Point mutations in an 82-residue helical minibinder against a Caulobacter HPt domain-containing protein

The target is an HPt domain-containing protein from an unclassified Caulobacter, and the sequence used may be only one domain of it. Residues of each chain are numbered from the first residue shown.

Target sequence: MSVDDCSTWGRLTSLPSRSIRHCWLRTFAPRLRAAMVNDPLAPLRARFTQRCVDDIATLRSLLNQDEVVRREPLRLLVHGLSGIAGSFGHASLSALAGDMDYALTQDQLVSDEKLSELVTALERIISEALGSEEP
Starting binder sequence: SDDDDERKMFHFVGKAQSVFDEYLEVKNSGEMDEEIVEAFKELALRQIEELKELLSEFAEDSGEDGEEYIEKLEKILEELEQ

Predicted structure:
């Protein structure tokens, strides 16, 4: 018995942009449970992928802010990435985030170029996770 | 070189704290079933234990006193297991 009800679930959760993220998780839950039989970490990988999407938006907003003002928000973001990225096998992202976390903790500034480098790394992960490379 | 060693030890502890904080967020959010939360707990435990091993090896190899950092990781592991 196949269930092709993604459009129905999307209809049931038509709320503002915040609800789109909640709808995605709740609609995806039945598939996540089925995927858990073979890969119990699949739901957490999906959560991490969504985190990368959200972080890109945050980083782009931070690029519009003064380097001193954005220091702490950026530090919190890269601190969060440094651990969880490594958990899902993204050693390069984990290392980049960790270096930025340390620099920011030492009251150093991080350039727009470095932030853009982080955005690019996140975009690559999202592309790979969504299977944009599969025909 | 002392600053480079401090940076490395910071990375081990920072990554462990980051993983623990994410686990707490997942656990407390109510967004995931208990089985998924438990799977993440097991992953986090393994990751943080590995980070502690790496920190211990680094401190020994570099001649740095890493006891304060190792104690931090041990406390994170204790909290995670509760």
């Amino acid at each position: 018995m196949s269930v092709d009800d993604c459009s129905t679930w999307g209809r049931l959760t038509s709320l503002p942009s915040r609800s789109i993220r909640h709808c995605w998780l709740r609609t995806f839950a039945p598939r996540l449970r089925a995927a858990m039989v073979n890969d119990p970490l699949a739901p957490l990988r999906a959560r991490f992928t969504q985190r990368c999407v959200d972080d890109i938006a945050t980083l782009r907003s931070l690029l519009n802010q003064d380097e001193v003002v954005r220091r702490e928000p950026l530090r919190l973001l890269v601190h969060g990435l440094s651990g969880i990225a490594g958990s899902f096998g993204h050693a390069s992202l984990s290392a980049l985030a960790g270096d930025m976390d340390y620099a920011l903790t030492q009251d150093q500034l991080v350039s727009d170029e470095k932030l853009s480098e982080l955005v690019t790394a996140l975009e690559r992960i999202i592309s790979e996770a969504l299977g944009s490379e599969e025909p | 070189s002392d600053d480079d060693d401090e940076r490395k030890m910071f990375h081990f502890v920072g990554k462990a704290q980051s993983v623990f904080d994410e686990y707490l967020e997942v656990k407390n959010s109510g967004e995931m079933d208990e089985e998924i939360v438990e799977a993440f707990k097991e992953l986090a435990l393994r990751q943080i234990e590995e980070l502690k091993e790496l920190l211990s090896e680094f401190a020994e190899d570099s001649g740095e006193d890493g006891e304060e950092y190792i104690e931090k990781l041990e406390k994170i592991l204790e909290e995670l297991e509760q």

No binding experiment stands behind this text: the structures, the contacts and every statement about binding are computational predictions.

The site is a mostly helical surface of the target. At one end, target Pro40, Leu41, Pro43 and Leu44 form a greasy patch beside the positively charged Arg47 and Arg51. In the middle lie target His79, Gly80, Ser82, Gly83, Ile84 and Ser87, where small residues leave the backbone within reach. At the other end are target Gly98, Asp99, Asp101, Tyr102 and Thr105.

The binder covers this surface with its first two helices. In the starting model, helix 1 places binder Phe10 on target Asp101, Tyr102 and Thr105, binder Ser18 at the backbone of target His79, Gly80 and Gly83, and binder Glu22 and Glu25 against target Arg47. Helix 2 brings binder Ile36, Ala39, Phe40, Leu43 and Gln47 to the stretch from target Pro40 to Phe88. Each design below carries one mutation and is compared with the baseline, the best design found up to that point.

1. The first design changes valine 26 to tryptophan, in helix 1. It is far less likely to bind, by the model, and the baseline stays as it was. Valine 26 packs on target Leu44 and Arg47; the tryptophan keeps only Arg47. Binder Glu22 and Glu25 also lose their salt bridges with target Arg47, and binder Leu43 leaves target Leu41. The likely reason is bulk: the larger ring system seems to disturb its neighbors.

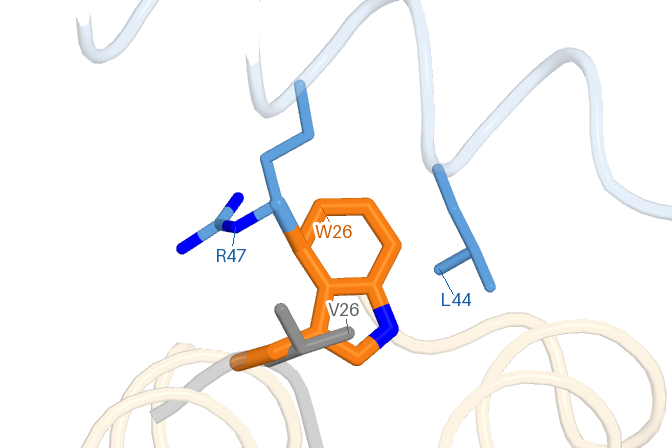
Valine 26 (gray) and the tryptophan that replaces it (orange), with target Leu44 and Arg47 in blue. In every panel, a dashed line is a polar contact in that particular model; the text goes by what most predictions agree on, which may be fewer bonds.

2. Alanine 39 to valine is a mutation in helix 2, at the proline-rich end of the site. This design comes out behind in the prediction and is not carried forward. The alanine rests on target Pro40, whereas the valine rests on target Leu41 instead. Binder Ser18 gains packing on target Gly80, which does not make up the difference. The added side-chain volume probably fits less well here.

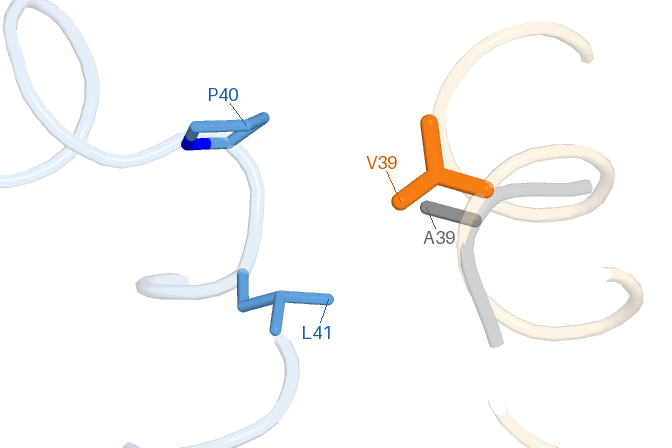
Alanine 39 to valine, drawn with target Pro40 and Leu41.

3. The same position is next changed from alanine 39 to phenylalanine. The prediction puts this design far behind, so the baseline is kept. The model no longer settles on a trustworthy placement of the binder, and the new contacts cannot be read. What is lost is the small alanine's contact with target Pro40, and a large aromatic ring may simply be too big for that space.

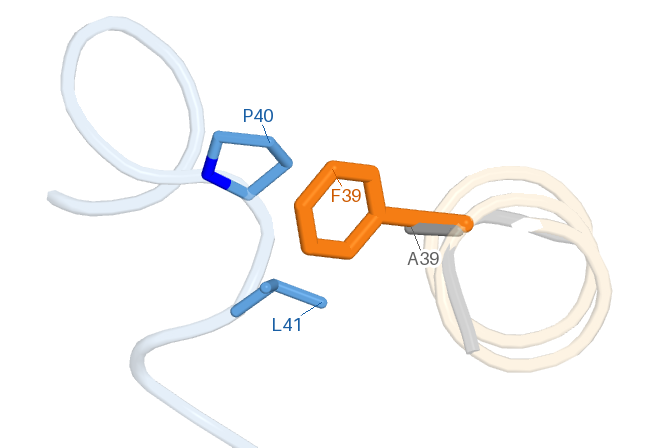
Alanine 39 to phenylalanine, the variant laid onto the earlier design's pose, with target Pro40 and Leu41.

4. Serine 18 to leucine alters the middle of helix 1. By the model, this design is much less likely to bind, and it is set aside. The serine side chain hydrogen-bonds to the backbone of target His79, Gly80 and Gly83 and packs on His79. With leucine, no reliable pose emerges. Leucine's side chain cannot form hydrogen bonds, which plausibly leaves those polar backbone groups unsatisfied.

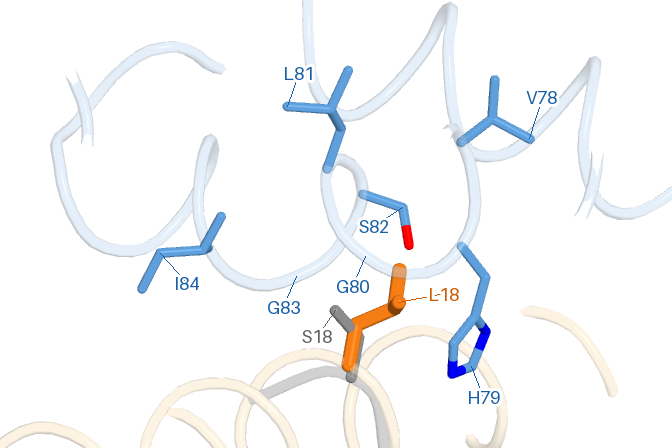
Serine 18 to leucine, the variant laid onto the earlier design's pose, with target residues Val78 to Ile84.

5. This design takes alanine 39 to proline. It comes out behind in the prediction, and the baseline remains unchanged. Where the alanine packs on target Pro40, the proline makes only marginal contact with target Pro40 and Leu41. Proline also lacks the backbone hydrogen that a helix normally uses for its internal bonding, so some strain in helix 2 is a reasonable inference.

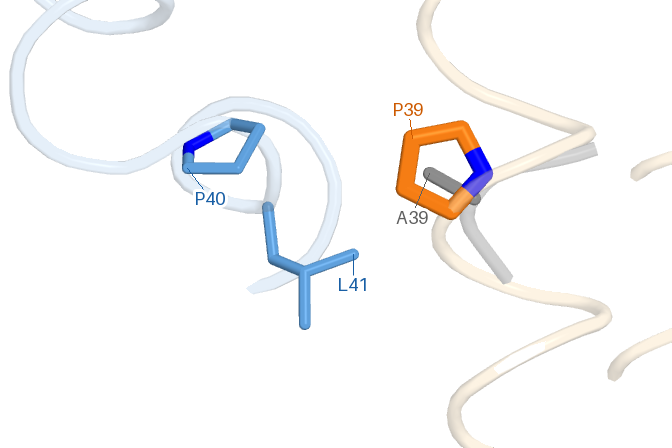
Alanine 39 to proline, the old binder laid onto the new pose, with target Pro40 and Leu41.

6. Isoleucine 36 to serine falls near the start of helix 2. The design is more likely to bind, by the model, and becomes the new baseline. The isoleucine packs on target Pro43 and Leu44; the serine gives that up and hydrogen-bonds through its side chain to the backbone of target Pro40. Elsewhere, binder Arg7 forms a salt bridge with target Asp99, binder Met32 reaches target Leu44, and binder Glu35 packs on target Pro40. A small polar group appears to suit this edge, though the gains elsewhere may contribute.

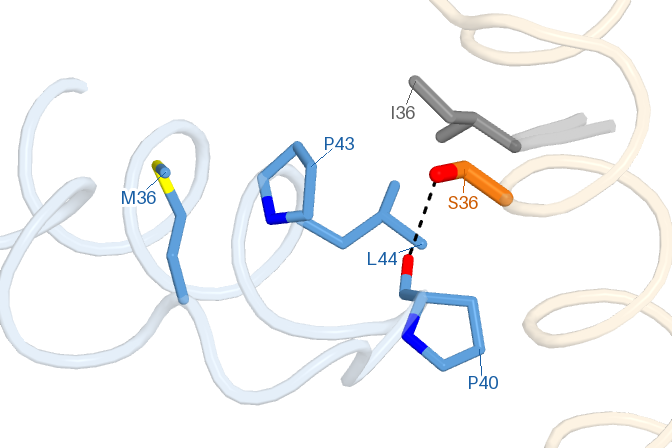
Isoleucine 36 to serine, with target Met36, Pro40, Pro43 and Leu44.

7. In the loop between the first two helices, methionine 32 is changed to tyrosine. The prediction places this design level with the baseline, which therefore stays. Both side chains pack on target Pro43, Leu44 and Arg47. Two contacts disappear elsewhere: the hydrogen bond from binder Asp3 to target Tyr102 and the salt bridge from binder Glu31 to target Arg47. Either large side chain seems able to cover this patch.

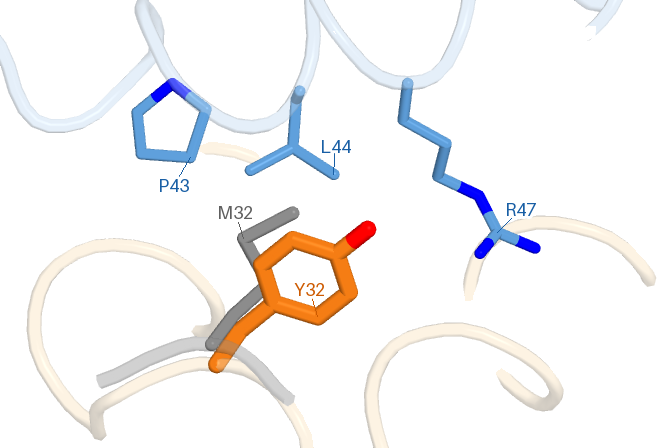
Methionine 32 to tyrosine, shown against target Pro43, Leu44 and Arg47.

8. Valine 26 to alanine returns to a position already tested with tryptophan. This design, too, falls far behind in the prediction and is dropped. The alanine still packs on target Arg47 but loses target Leu44. Binder Lys15, Met32 and Glu35 also lose contacts, with target Ser82, Arg47 and Pro40 respectively. Alanine probably offers too little greasy surface to hold Leu44.

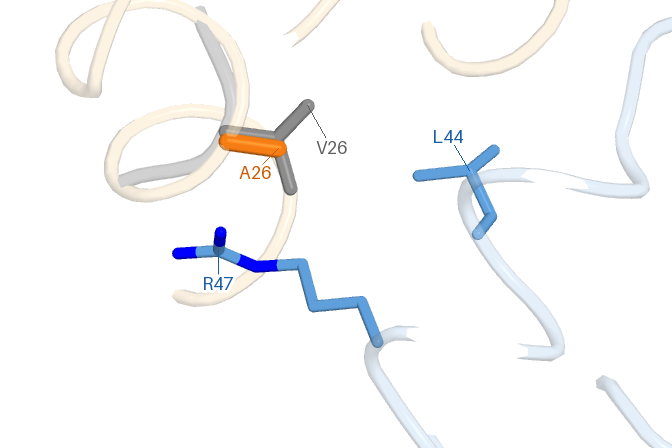
Valine 26 to alanine, the old binder laid onto the new pose, with target Leu44 and Arg47.

9. Glutamate 71 to lysine reverses a charge in helix 3. The outcome is essentially unchanged, by the model, and the mutation is not adopted. Neither side chain keeps a steady contact with the target. That fits a position outside the interface, where even a reversed charge has little to act on.

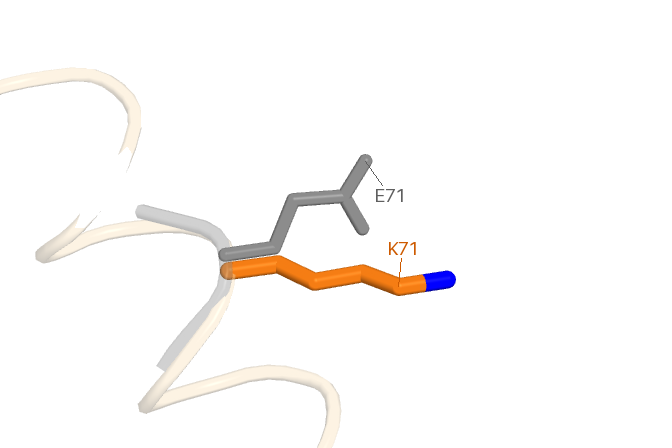
Glutamate 71 to lysine, with no target residue close enough to be drawn.

10. Glutamine 47 to alanine shortens a polar side chain in helix 2. The design is far less likely to bind, by the model, and the baseline holds. Glutamine 47 hydrogen-bonds to target Ser87 and to the backbone of target Gly83, and it also packs on Ser87. Alanine's side chain can form no such bonds, a likely part of the loss. The model gives no dependable pose for the variant.

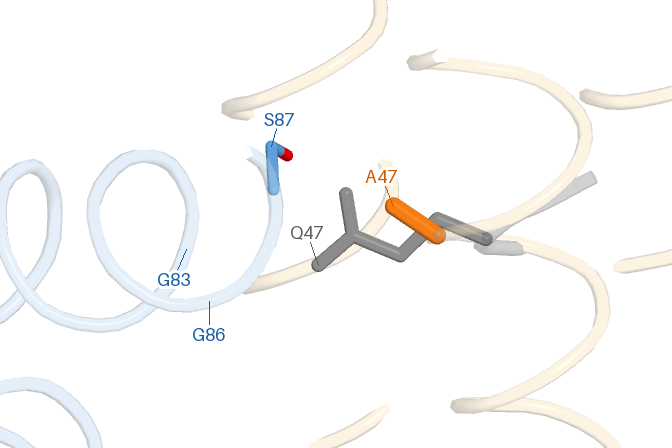
Glutamine 47 to alanine, with target Gly83, Gly86 and Ser87.

11. Also in helix 2, phenylalanine 40 is changed to leucine. This comes out far behind in the prediction, and the baseline is retained. The phenylalanine packs on target Leu44 and Ile84, while the leucine keeps only Leu44. At the other end of the site, binder Asp3 loses its hydrogen bond to target Tyr102, binder Phe10 its packing on target Asp101, and binder His11 its hydrogen bond to target Asp99. The smaller, non-aromatic side chain seems unable to span both greasy residues.

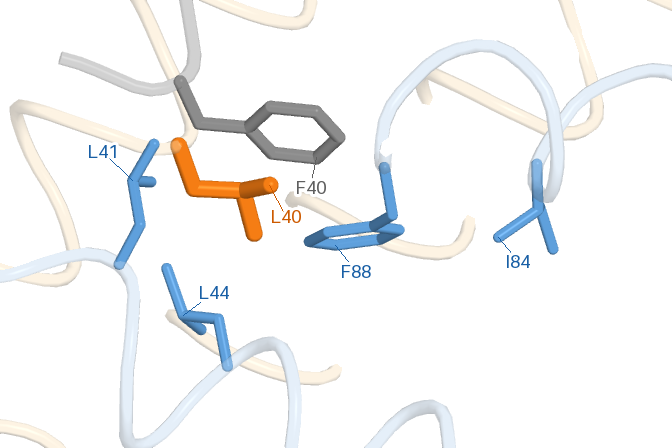
Phenylalanine 40 to leucine, with target Leu41, Leu44, Ile84 and Phe88.

12. Glutamate 25 to serine removes a negative charge from helix 1. The model sees no real difference, and the baseline is unchanged. A salt bridge with target Arg47 becomes a hydrogen bond to the same residue. The arginine thus keeps a polar partner at this position, which may be why the lost charge costs so little.

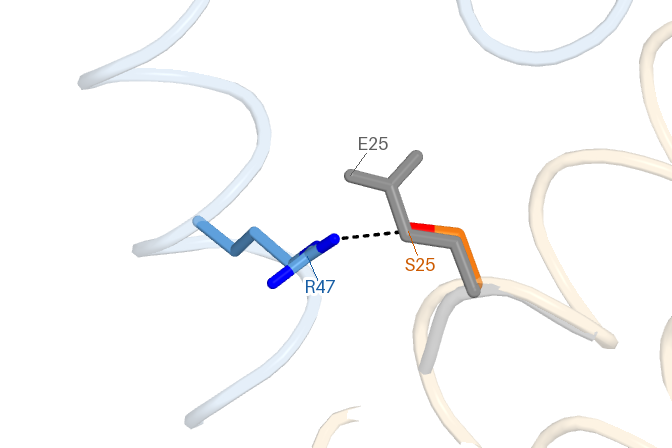
Glutamate 25 to serine, the old binder laid onto the new pose, with target Arg47.

13. Glutamine 17 to aspartate introduces a negative charge in helix 1. The design comes out ahead in the prediction and is carried forward as the baseline. The glutamine hardly reaches target His79; the aspartate hydrogen-bonds to it and packs on it. A shorter, acidic side chain appears to suit a histidine, which can accept a proton and become positively charged.

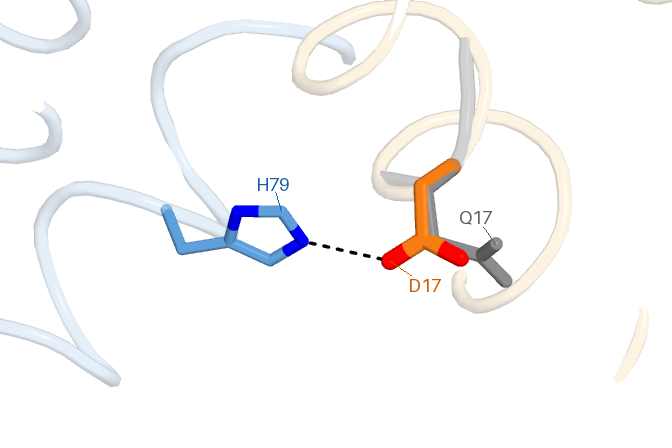
Glutamine 17 to aspartate, the old binder laid onto the new pose, with target His79.

14. Valine 19 to proline is placed within helix 1. By the model, this design is far less likely to bind, and it goes no further. The valine packs on target Gly83, but with proline the binder has no well-defined placement. Proline tends to break or bend a helix when placed inside it, so the damage may come from the backbone rather than from one lost contact.

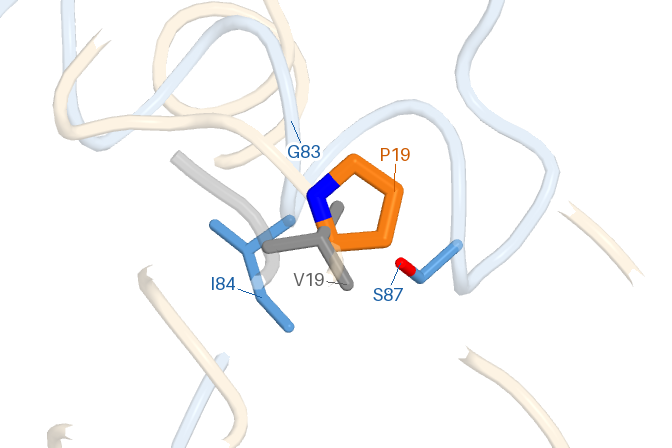
Valine 19 to proline, the variant laid onto the earlier design's pose, with target Gly83, Ile84 and Ser87.

15. Phenylalanine 10 to glutamine replaces an aromatic ring in helix 1 with a polar chain. In the prediction it lands far behind, leaving the baseline in place. The phenylalanine packs on target Asp101, Tyr102 and Thr105; the glutamine holds only Tyr102. Binder His11 also loses its hydrogen bond to the backbone of target Gly98. A polar side chain is probably a poor substitute for a ring beside Tyr102.

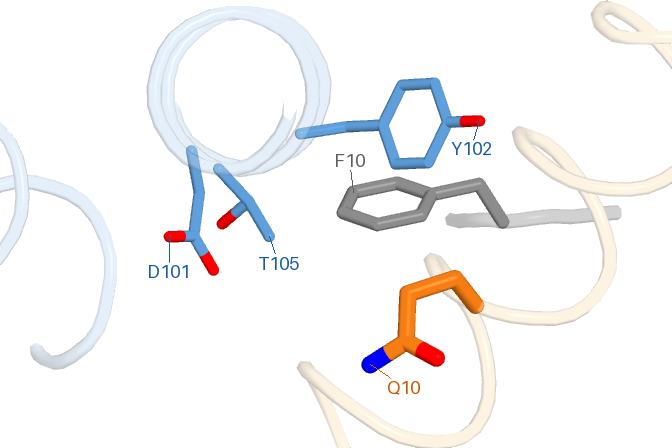
Phenylalanine 10 to glutamine, with target Asp101, Tyr102 and Thr105.

16. Lysine 15 to glutamine takes a positive charge out of helix 1. This design is more likely to bind, by the model, and replaces the baseline. Both side chains pack on target Ser82. Binder Asp3 gains packing on target Tyr102, while binder Glu22 loses its packing on target Ile84. These mixed changes do not clearly explain the gain; a neutral side chain is evidently tolerated beside Ser82.

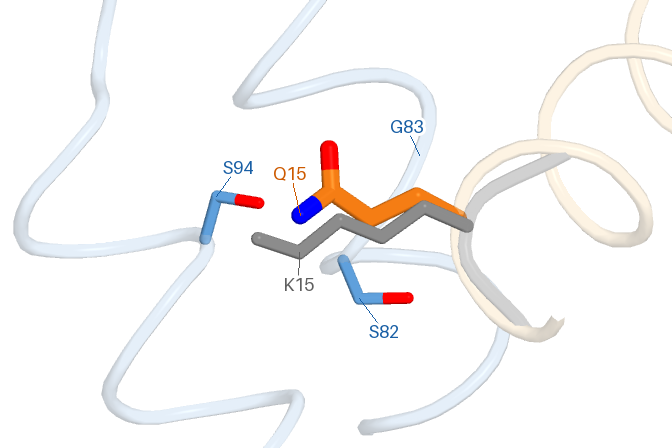
Lysine 15 to glutamine, with target Ser82, Gly83 and Ser94.

17. Position 10 is tested again, from phenylalanine 10 to isoleucine. The design is much less likely to bind, by the model, and the baseline stands. Isoleucine is greasy but has no ring, and it packs only on target Tyr102, losing Asp101 and Thr105. Binder Asp3 and Glu6 both lose their contacts with Tyr102, although binder Glu22 regains target Ile84. Greasiness alone does not seem to be enough here.

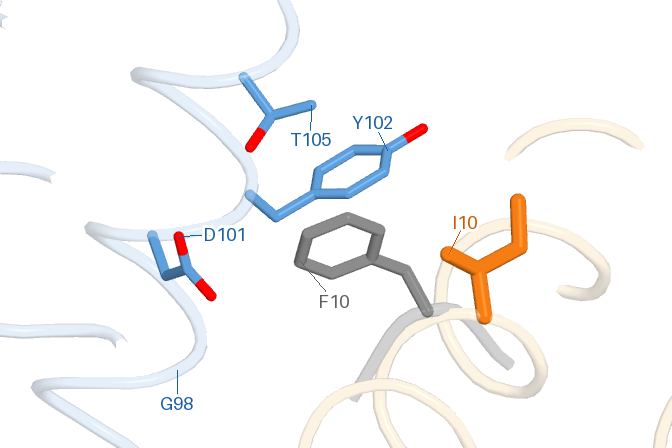
Phenylalanine 10 to isoleucine, with target Gly98, Asp101, Tyr102 and Thr105.

18. Arginine 7 to lysine swaps one positive side chain for another in helix 1. The two designs are about equal in the prediction, so the baseline is not replaced. Lysine keeps both the salt bridge with target Asp99 and the packing on target Tyr102. Binder Glu35 gains target Pro40, and binder Asp3 loses its packing on Tyr102. The shared positive charge is the likely reason for the similar result.

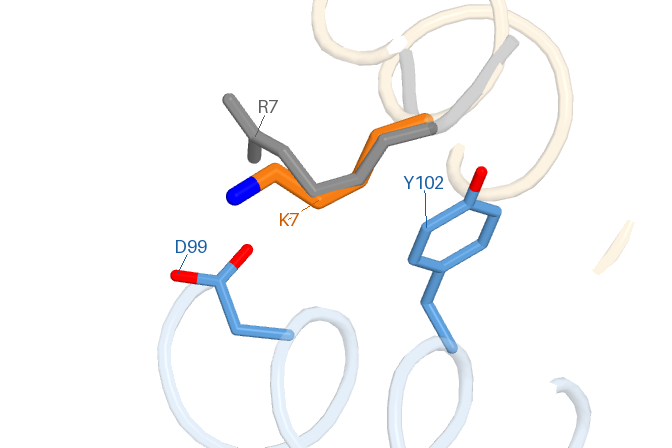
Arginine 7 to lysine, with target Asp99 and Tyr102.

19. Phenylalanine 10 to methionine puts a long, flexible, greasy chain at the same place. It comes out far behind in the prediction and is not kept. The binder's pose shifts, and the methionine has no lasting contact with the target. Binder Asp3 and Glu6 lose target Tyr102, while binder Glu22 gains target Ile84 and binder Gln47 gains target Gly86. Methionine's flexibility may make it a weaker anchor than a rigid ring.

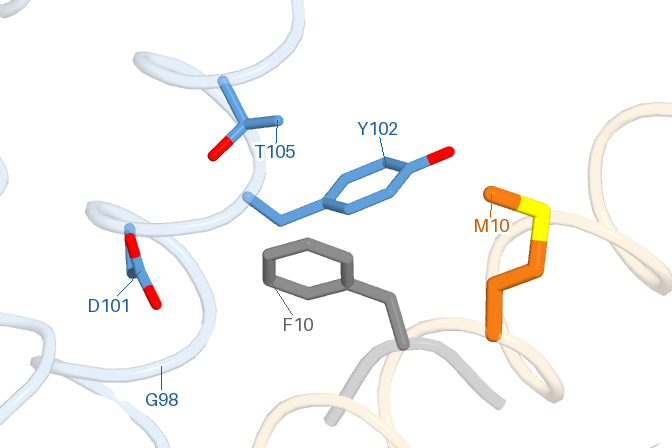
Phenylalanine 10 to methionine, with target Gly98, Asp101, Tyr102 and Thr105.

The best design overall is therefore the baseline set by the lysine 15 mutation. It combines isoleucine 36 to serine, glutamine 17 to aspartate and lysine 15 to glutamine, and the model places it far ahead of the starting design, with a confident interface.

Final binder sequence: SDDDDERKMFHFVGQADSVFDEYLEVKNSGEMDEESVEAFKELALRQIEELKELLSEFAEDSGEDGEEYIEKLEKILEELEQ

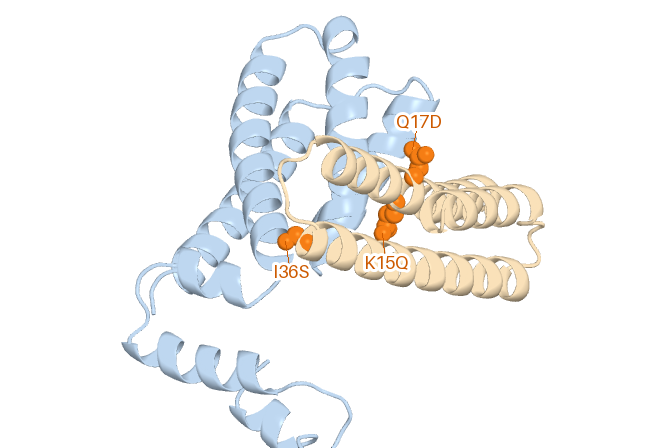
The whole final complex, with the target in pale blue, the binder in pale orange and the side chains that differ from the start as orange spheres.

What this target wants from a binder, as far as the predictions go, is a few well-shaped anchors joined by specific polar contacts. At position 10 they favor phenylalanine against target Asp101, Tyr102 and Thr105: glutamine, isoleucine and methionine all fall far behind. Phenylalanine 40 is likewise favored over leucine, apparently because it covers both target Leu44 and Ile84. Position 26 favors the mid-sized valine, since both the smaller alanine and the larger tryptophan lose Leu44. Position 39, against target Pro40, favors alanine over valine, phenylalanine and proline.

The polar positions matter as much. Serine 18 and glutamine 47 reach the target's backbone around His79 to Gly83, and neither leucine at 18 nor alanine at 47 is a good replacement. Aspartate 17 suits target His79, and serine 36 suits the backbone of target Pro40, with the caution that other contacts changed alongside serine 36. Glutamine at 15 is favored over lysine for reasons the contacts leave open.

Some positions are more forgiving. Arginine or lysine at 7 can pair with target Asp99, methionine or tyrosine at 32 can cover target Pro43 and Leu44, and glutamate or serine at 25 can engage target Arg47. Position 71 appears to lie outside the interface. The predictions advise against proline at the tested helix positions, 19 and 39, against extra bulk at 39, and against trading the aromatic rings at 10 and 40 for the other side chains tried there.